The target is a SocA family protein from Clostridia, possibly a single domain of it.

Target sequence: MSVTMNRLLALVYVVTRGQEKMGAVGHTLVQKLFYLLQAGKKVPLGYKFRLYHYGPYCHELWGDLNVLEEYGYLSIKTKSNGFGYEITATDTGRAAVEENRDVEADLQDQVQELLELLGGEPVRKLEALATTHYVCNDWGEKGVNASKEQVIASVLNLKPHLHRSEVEVALTTLEEKGLNR

Starting nanobody, numbered sequentially along the chain: DVQLVESGGGLVQAGGSLRLSCAASGFTVSTSWLYWGRQAPGKGREWVSGIIGNGGITAYASSVKGRFTISRDNAKNTLYLQMNNLKPEDTALYYCVKRIIYEEPSDDDDDDDYYWGQGTQVTVSS

Folding the sequences together gives this model.
């Protein structure tokens, strides 16, 4: 099965399990979860995440979500407030997950592991985790010495609406879960 | 259009100092993520130092920490690298580098994470 086929199934799986766990799945949640799957858990999904003012984002992932809607696996609707999206699995999408429940079982376990880290504010926590991981990885790839304080300052520069304490917790979580390797 | 123009390179004896400049246009240095990179003969590019955000948070590679200082002059829109106690292994082409932070999603993602200047040569004689 090709890498493209496997990652399309992964998207439907994440939407399905995300709905079960949290009741609603938005675009931001999917982006940040897949960032952590790929960059933190080292799952080889073939996405390239670039830095935007709002943090790491993958345009191809958004494209894949729209392909899945076009083929009837997902439904993507603008939220009633006009900002953001609600993404749901269709009956066809859920059936595809069930028919392929043994495909990428390790990926499914890793998705479940990440979902268990999320509390009552899953999107905000994912945002903090993903942005903090991106900054840590950026400095690490460059081989430059960055202190915890410098990482926190960089994250807050990207995401000024986050509280310092949220970034500190994100750093601790990444270290404790081995996501910063 | 983003442009990065390095200057201040040259030949210097070991133990000497140089100050590199990078004149920036098309963006504001005070809020950007900026770096110095270098490439020694026969080697790949490596990162030397960075300065990011409006807080001016700096970091350095282990090989230059304590000897090099990155700074910027917001009024002149210029990035600097003060290089002290230079060693022959510091000989390299030095690049001013800006991280691309995208405004809108784009279909083109080829090699578009950074803008690199043309570089200024630093040669340290023993």
């Amino acid at each position: 099965m090709s890498v493209t086929m496997n990652r399309l199934l992964a998207l439907v799986y994440v939407v399905t399990r995300g709905q079960e766990k949290m009741g609603a799945v938005g675009h931001t949640l999917v982006q940040k979860l897949f960032y952590l799957l790929q960059a933190g858990k080292k799952v080889p999904l073939g996405y390239k995440f670039r830095l935007y003012h709002y943090g790491p984002y993958c345009h191809e992932l958004w494209g894949d979500l729209n392909v899945l809607e076009e083929y009837g696996y997902l439904s993507i609707k603008t939220k009633s407030n006009g900002f953001g999206y609600e993404i749901t699995a269709t009956d066809t999408g859920r059936a595809a997950v069930e028919e392929n429940r043994d495909v990428e079982a390790d990926l499914q376990d890793q998705v479940q592991e990440l979902l268990e880290l999320l509390g009552g504010e899953p999107v905000r926590k994912l945002e903090a985790l993903a942005t903090t991981h991106y900054v840590c990885n950026d400095w690490g790839e460059k081989g430059v010495n960055a202190s915890k304080e410098q990482v926190i300052a960089s994250v807050l520069n990207l995401k000024p609406h986050l509280h310092r304490s949220e970034v500190e917790v994100a750093l601790t979580t990444l270290e404790e879960k081995g996501l910063n390797r | 259009d983003v442009q990065l123009v390095e200057s201040g390179g040259g030949l210097v004896q070991a133990g000497g100092s140089l100050r590199l400049s990078c004149a920036a246009s098309g963006f504001t240095v005070s809020t950007s993520w900026l770096y110095w990179g270098r490439q020694a003969p026969g080697k790949g590019r490596e990162w030397v130092s960075g300065i990011i955000g409006n807080g001016g948070i700096t970091a350095y590679a282990s090989s230059v920490k304590g000897r090099f200082t990155i700074s910027r002059d917001n009024a002149k829109n210029t990035l600097y690298l003060q290089m002290n106690n230079l060693k022959p292994e510091d000989t390299a082409l030095y690049y001013c580098v800006k991280r691309i932070i995208y405004e809108e999603p784009s279909d083109d993602d080829d090699d578009d994470d950074y803008y690199w200047g043309q570089g200024t040569q630093v040669t340290v004689s023993s």

All structures and binding changes here come from computational prediction, not from measurement.

## Candidate 1: Arg99Leu, Ser106Arg, Tyr114Gln

All three substitutions fall in the binder's CDR3. Arg99 hydrogen-bonds to target Tyr134 and pairs with Asp138, Ser106 grazes target Tyr52 and His59, and Tyr114 hydrogen-bonds to target Asp138 and Lys142. With these changes, the binder is expected to bind much less tightly. No reliable pose emerges, and we cannot apportion the blame.

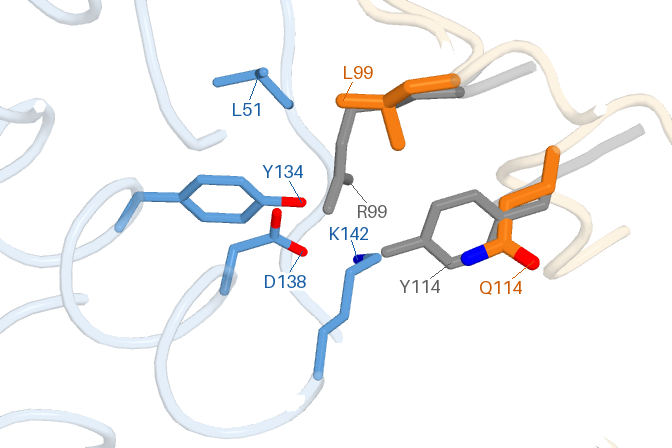
Arg99Leu and Tyr114Gln near target Tyr134, Asp138 and Lys142, with old side chains gray, new ones orange and target residues blue. Each close-up shows one of several predicted models, with close polar atoms joined by dashes; some don't hold up in repeat predictions, and the text doesn't count them.

## Candidate 2: Tyr102Lys

Binder Tyr102, in CDR3, lies against target Arg50 and Tyr52 while its backbone pairs with Leu51 and His53. The lysine variant is dropped, as it is predicted to bind worse. Its placement is uncertain, but losing a flat ring and putting a positive charge beside Arg50 could both hurt.

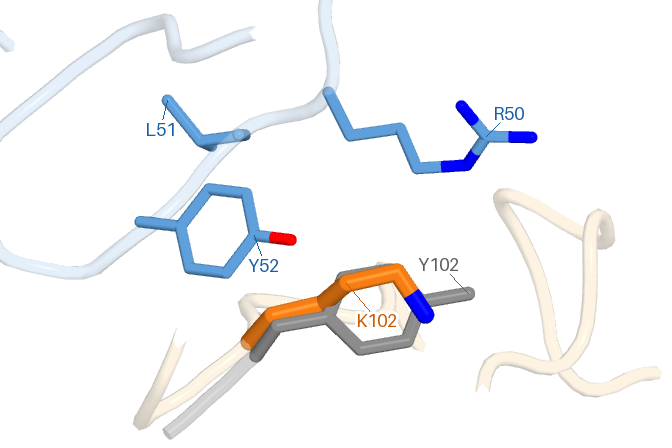
Tyr102Lys beside target Arg50, Leu51 and Tyr52.

## Candidate 3: Tyr114Ser

Besides its hydrogen bonds, binder Tyr114 rests against target Lys142. With serine, predicted binding comes out far weaker than for the baseline, and the complex is poorly defined. Serine keeps a hydroxyl, but probably lacks the reach and surface to replace tyrosine.

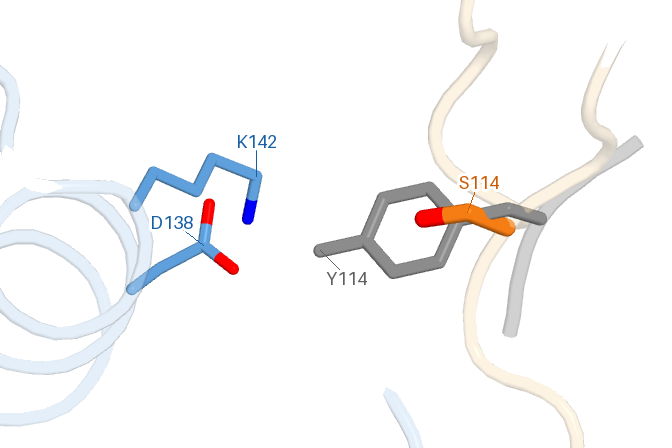
Tyr114Ser with target Asp138 and Lys142.

## Candidate 4: Ile57Val

Binder Ile57, in CDR2, sits against Gln150 and Ala153 on a target helix. Against the baseline, the valine variant ranks higher for predicted binding and takes its place.

Valine keeps both contacts, and the changes lie elsewhere. Binder Trp33 gains target Tyr134 but loses its hydrogen bond to Asn157, binder Tyr35 replaces Tyr114 in bonding to target Asp138, and binder Ile52 eases off target Ser154. Perhaps the smaller side chain lets the nanobody settle differently.

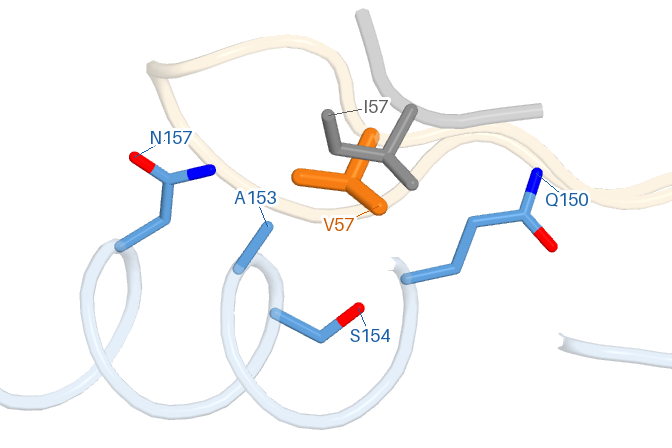
Ile57Val near target Gln150, Ala153, Ser154 and Asn157.

## Candidate 5: Trp33Phe, Val57Ile, Glu103Asp

Binder Trp33, in CDR1, now touches target Leu51, Tyr134, Asp138 and Leu158. Val57 meets target Gln150 and Ala153, and Glu103 in CDR3 hydrogen-bonds to target His53. With all three replaced, the binder is expected to bind less tightly.

Phenylalanine retains only Leu158, while isoleucine and aspartate keep their predecessors' partners. The smaller ring is a suspect, but so is undoing the valine gain.

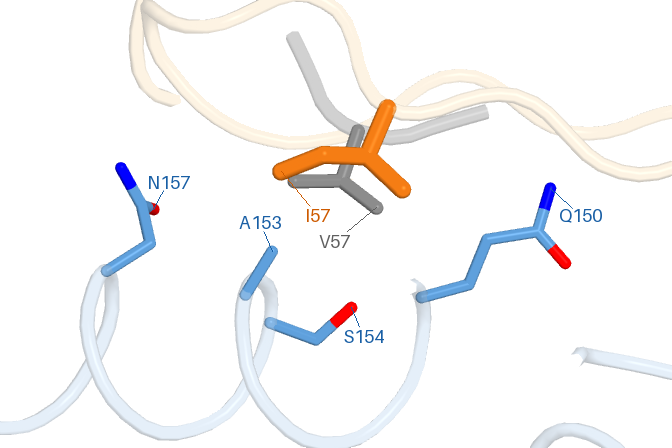
Val57Ile near target Gln150, Ala153, Ser154 and Asn157.

## Candidate 6: Glu103Ser

Binder Glu103 both leans on and hydrogen-bonds to target His53. The serine variant brings no real predicted gain or loss, so the baseline stands. Serine merely brushes target Tyr52, His53 and Tyr54, while binder Tyr35 and Arg99 pick up contacts with target Trp139 and Tyr134, respectively. The glutamate appears dispensable.

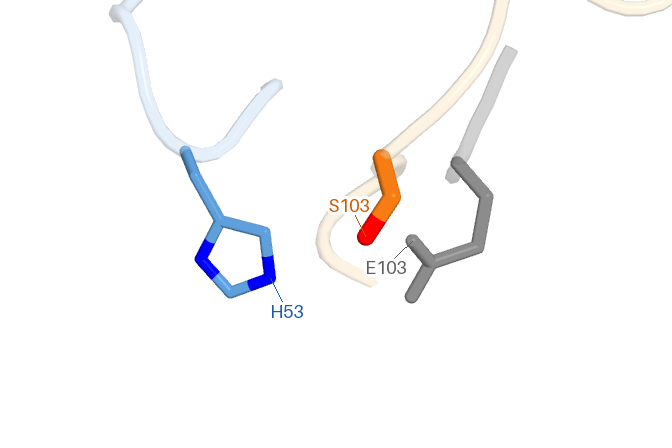
Glu103Ser beside target His53.

## Candidate 7: Trp33Asn

Binder Trp33 spans target Leu51, Tyr134, Asp138 and Leu158. With asparagine, computed binding comes out far weaker than for the baseline, and no dependable pose is found. A small polar amide presumably cannot cover the largely hydrophobic patch that the indole fills.

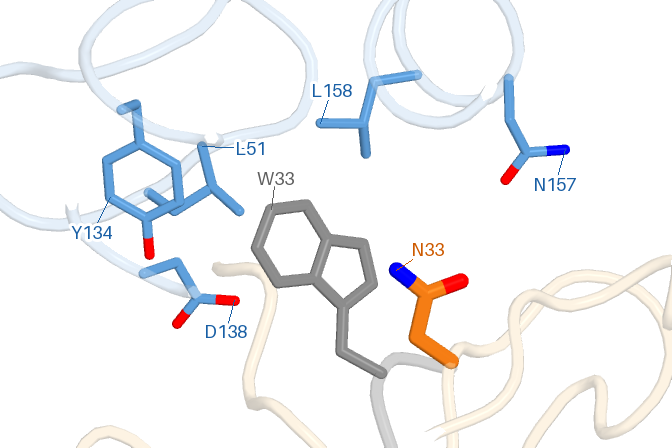
Trp33Asn among target Leu51, Tyr134, Asp138, Asn157 and Leu158.

## Candidate 8: Ala59Leu, Tyr102Phe, Glu103Ser

Binder Ala59, in CDR2, touches target Trp139 and Ala146. Tyr102 lies on target Arg50 and Tyr52, and Glu103 bonds to target His53. The triple variant ranks higher for predicted binding, and all three substitutions enter the baseline.

Leucine contacts Trp139 and Val144. Phenylalanine keeps the ring contacts and regains the backbone bond to His53, to which serine also hydrogen-bonds. Elsewhere, binder Asp113 forms a salt bridge with target Arg50, Tyr114 takes target Asp138 back from Tyr35, and Trp33 leaves target Tyr134. Added hydrophobic contact may help, though this candidate cannot separate the contributions.

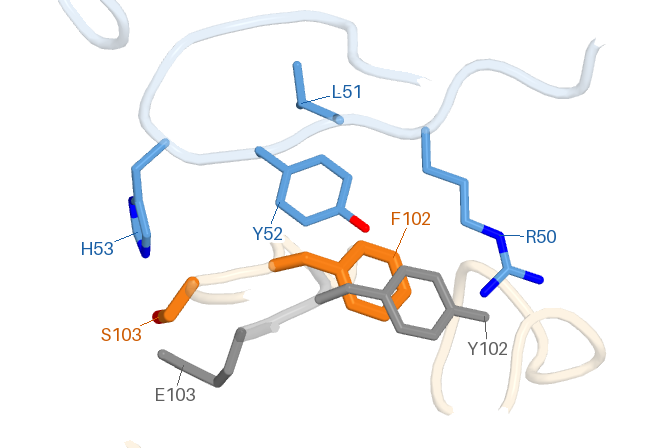
Tyr102Phe and Glu103Ser along target Arg50, Leu51, Tyr52 and His53.

## Candidate 9: Ile52Tyr

Binder Ile52, in CDR2, makes only glancing contact with target Trp139, Ser154 and Asn157. With tyrosine, the binder is expected to bind much less tightly, and it has no settled placement. Light contact need not mean spare room, and the ring probably crowds these target helices.

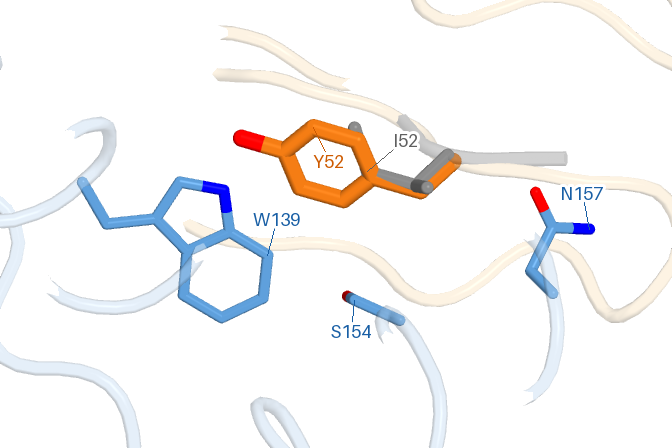
Ile52Tyr, laid onto the earlier design's pose, near target Trp139, Ser154 and Asn157.

## Candidate 10: Ser103Gly

Binder Ser103 hydrogen-bonds to target His53. The glycine variant is predicted to bind about equally well and is not carried forward. That bond disappears, as does binder Trp33's contact with target Leu51. Again, the side chain at 103 seems to contribute little.

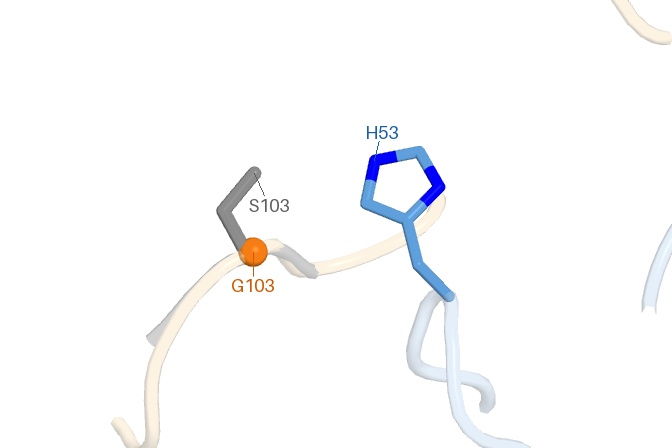
Ser103Gly beside target His53.

## Candidate 11: Pro105Asn, Asp109Tyr, Asp110Glu

In CDR3, binder Pro105 nestles against target Tyr52, Tyr57 and His59, Asp109 makes a backbone hydrogen bond to target Arg50, and Asp110 skims that arginine. With these substitutions, predicted binding comes out about equal to the baseline, which we keep.

Asparagine finds no lasting partner, tyrosine only grazes Arg50 and His59, and binder Ser103 loses its bond to target His53. The backbone bond to Arg50 passes to Glu110, suggesting an adaptable stretch of loop.

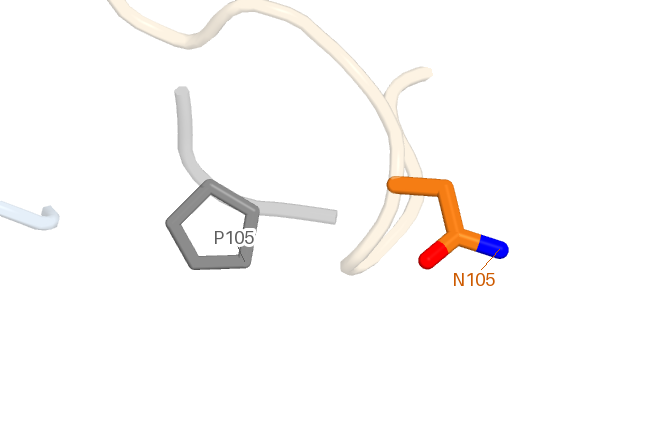
Pro105Asn, with the old binder laid onto the new pose and no target residue close enough to draw.

## Candidate 12: Asn54Tyr, Phe102Leu, Tyr114Arg

Binder Asn54, in CDR2, lightly contacts target Asn157. Phe102 covers target Arg50 and Tyr52, and Tyr114 holds target Asp138 and Lys142. This variant ranks far below the baseline for predicted binding, with no trustworthy pose. It removes rings at two positions already shown to be sensitive and may put a positive charge near Lys142, but no single cause is isolated.

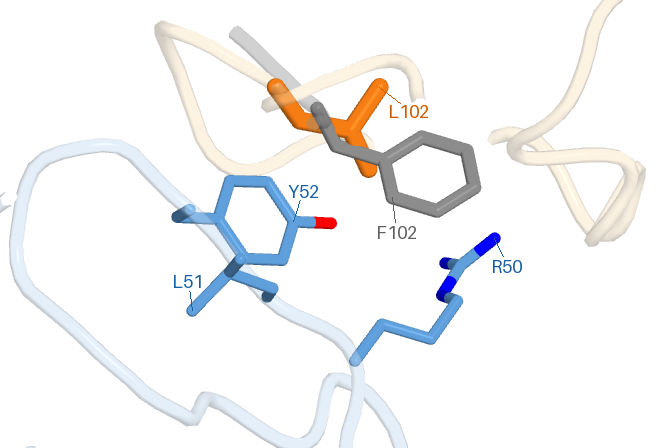
Phe102Leu beside target Arg50, Leu51 and Tyr52.

## Candidate 13: Phe102Glu

Binder Phe102 combines ring contacts to target Arg50 and Tyr52 with backbone bonds to Leu51 and His53. With glutamate, the binder is expected to bind much less tightly, and its position is unresolved. Although glutamate could in principle pair with Arg50, both charges have now fared poorly here, which points to the ring as what matters.

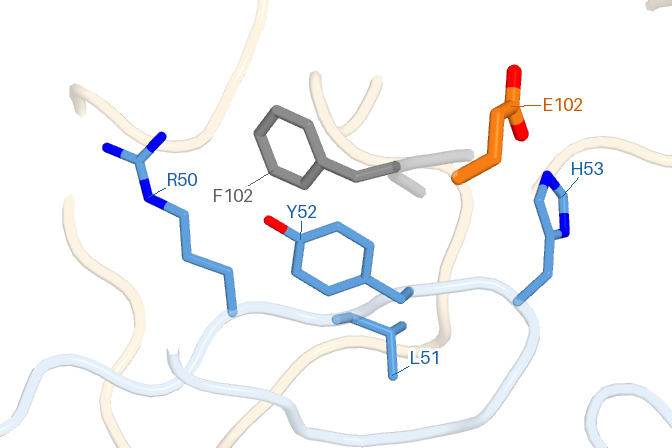
Phe102Glu, laid onto the earlier design's pose, beside target Arg50, Leu51, Tyr52 and His53.

## Candidate 14: Leu59Ala

Binder Leu59 lies against target Trp139 and Val144. The alanine variant is dropped because it is predicted to bind worse. Alanine keeps Trp139 but loses Val144, and a new contact between binder Ile52 and target Ser154 does not compensate. This reversion isolates a benefit from leucine, probably through fuller hydrophobic packing.

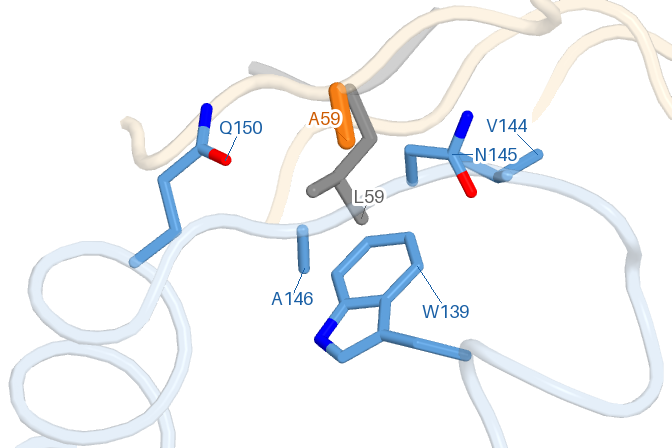
Leu59Ala near target Trp139, Val144, Asn145, Ala146 and Gln150.

## Candidate 15: Phe102Thr

The ring of binder Phe102 extends across target Arg50 and Tyr52. With threonine, modelled binding comes out far weaker than for the baseline. Threonine keeps Tyr52 and the backbone bond to target Leu51, but loses Arg50 and the bond to His53. A short, branched side chain seems unable to anchor this segment.

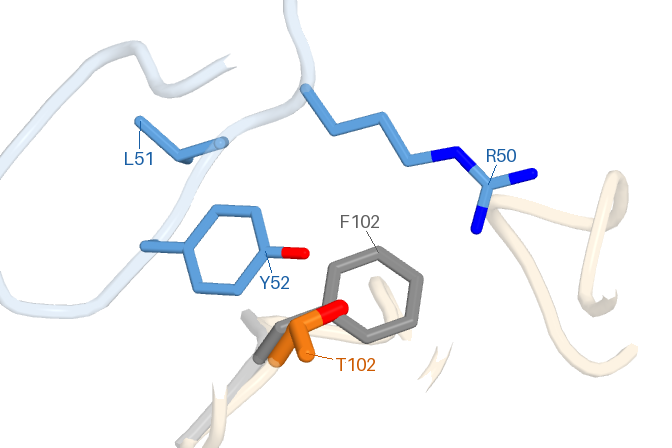
Phe102Thr beside target Arg50, Leu51 and Tyr52.

## Candidate 16: Phe102His

Here another aromatic ring replaces binder Phe102 against target Arg50 and Tyr52. The histidine variant ranks below the baseline for predicted binding, though less drastically than threonine. All contacts at 102 survive, and only binder Ser103's bond to target His53 goes, so contacts explain little. The smaller, more polar ring may simply pack less favorably.

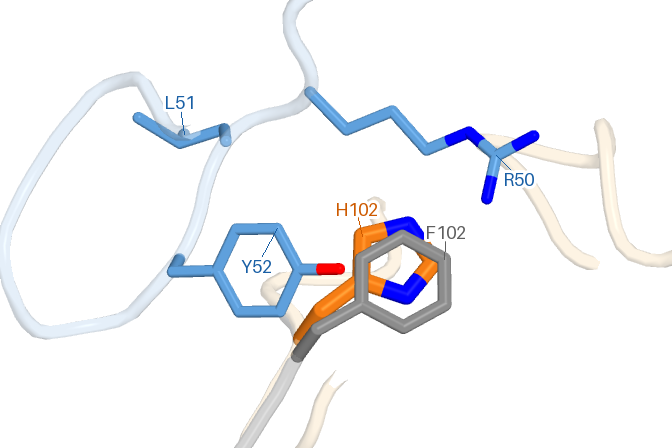
Phe102His beside target Arg50, Leu51 and Tyr52.

## Candidate 17: Arg99Gln

Binder Arg99 touches target Leu51, hydrogen-bonds to Tyr134 and forms a salt bridge with Asp138, but also sits near the like charge of Lys142. With glutamine, the binder is expected to bind more tightly, and this becomes the baseline.

Glutamine keeps only Leu51. Binder Tyr35 and the Tyr60 backbone gain hydrogen bonds to target Trp139 and Asn145, respectively. Binder Trp33 trades target Leu51 for Ser154, and Ser103 releases target His53. Relieving repulsion from Lys142, together with this resettling, may outweigh the lost salt bridge.

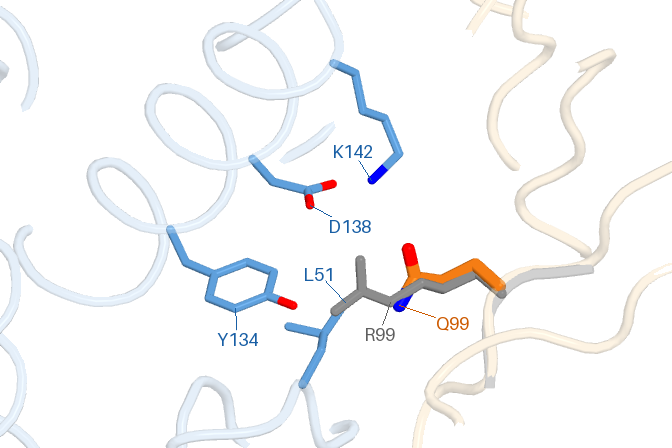
Arg99Gln among target Leu51, Tyr134, Asp138 and Lys142.

## The resulting design

The best design carries Ile57Val, Ala59Leu, Arg99Gln, Tyr102Phe and Glu103Ser. It is predicted to bind far better than the starting nanobody, with a confidently modelled interface.

Final sequence: DVQLVESGGGLVQAGGSLRLSCAASGFTVSTSWLYWGRQAPGKGREWVSGIIGNGGVTLYASSVKGRFTISRDNAKNTLYLQMNNLKPEDTALYYCVKQIIFSEPSDDDDDDDYYWGQGTQVTVSS

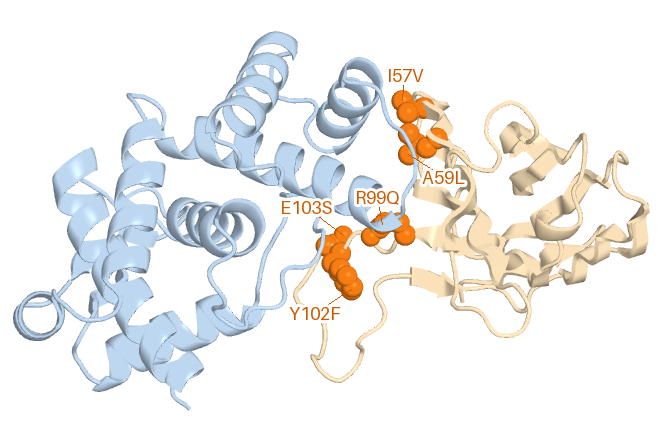
The final complex, with the target pale blue, the binder pale orange and side chains that differ from the start as orange spheres.

## What this target wants

The predictions favor three aromatic anchors on the binder. Trp33 covers the hydrophobic face around target Trp139 and Leu158, and Tyr114 reaches target Asp138 and Lys142. Phenylalanine or tyrosine at 102 lies over target Arg50 and Tyr52, with its backbone paired to that loop.

Around these, they favor leucine at binder position 59 against target Trp139 and Val144, compact valine at 57 beside target Gln150, and neutral glutamine over arginine at 99. Position 103 is permissive, and 105, 109 and 110 tolerate at least one joint change.

The predictions argue against small polar residues at 33 or 114, a bulky ring at 52, and charged, short or more polar replacements for the ring at 102.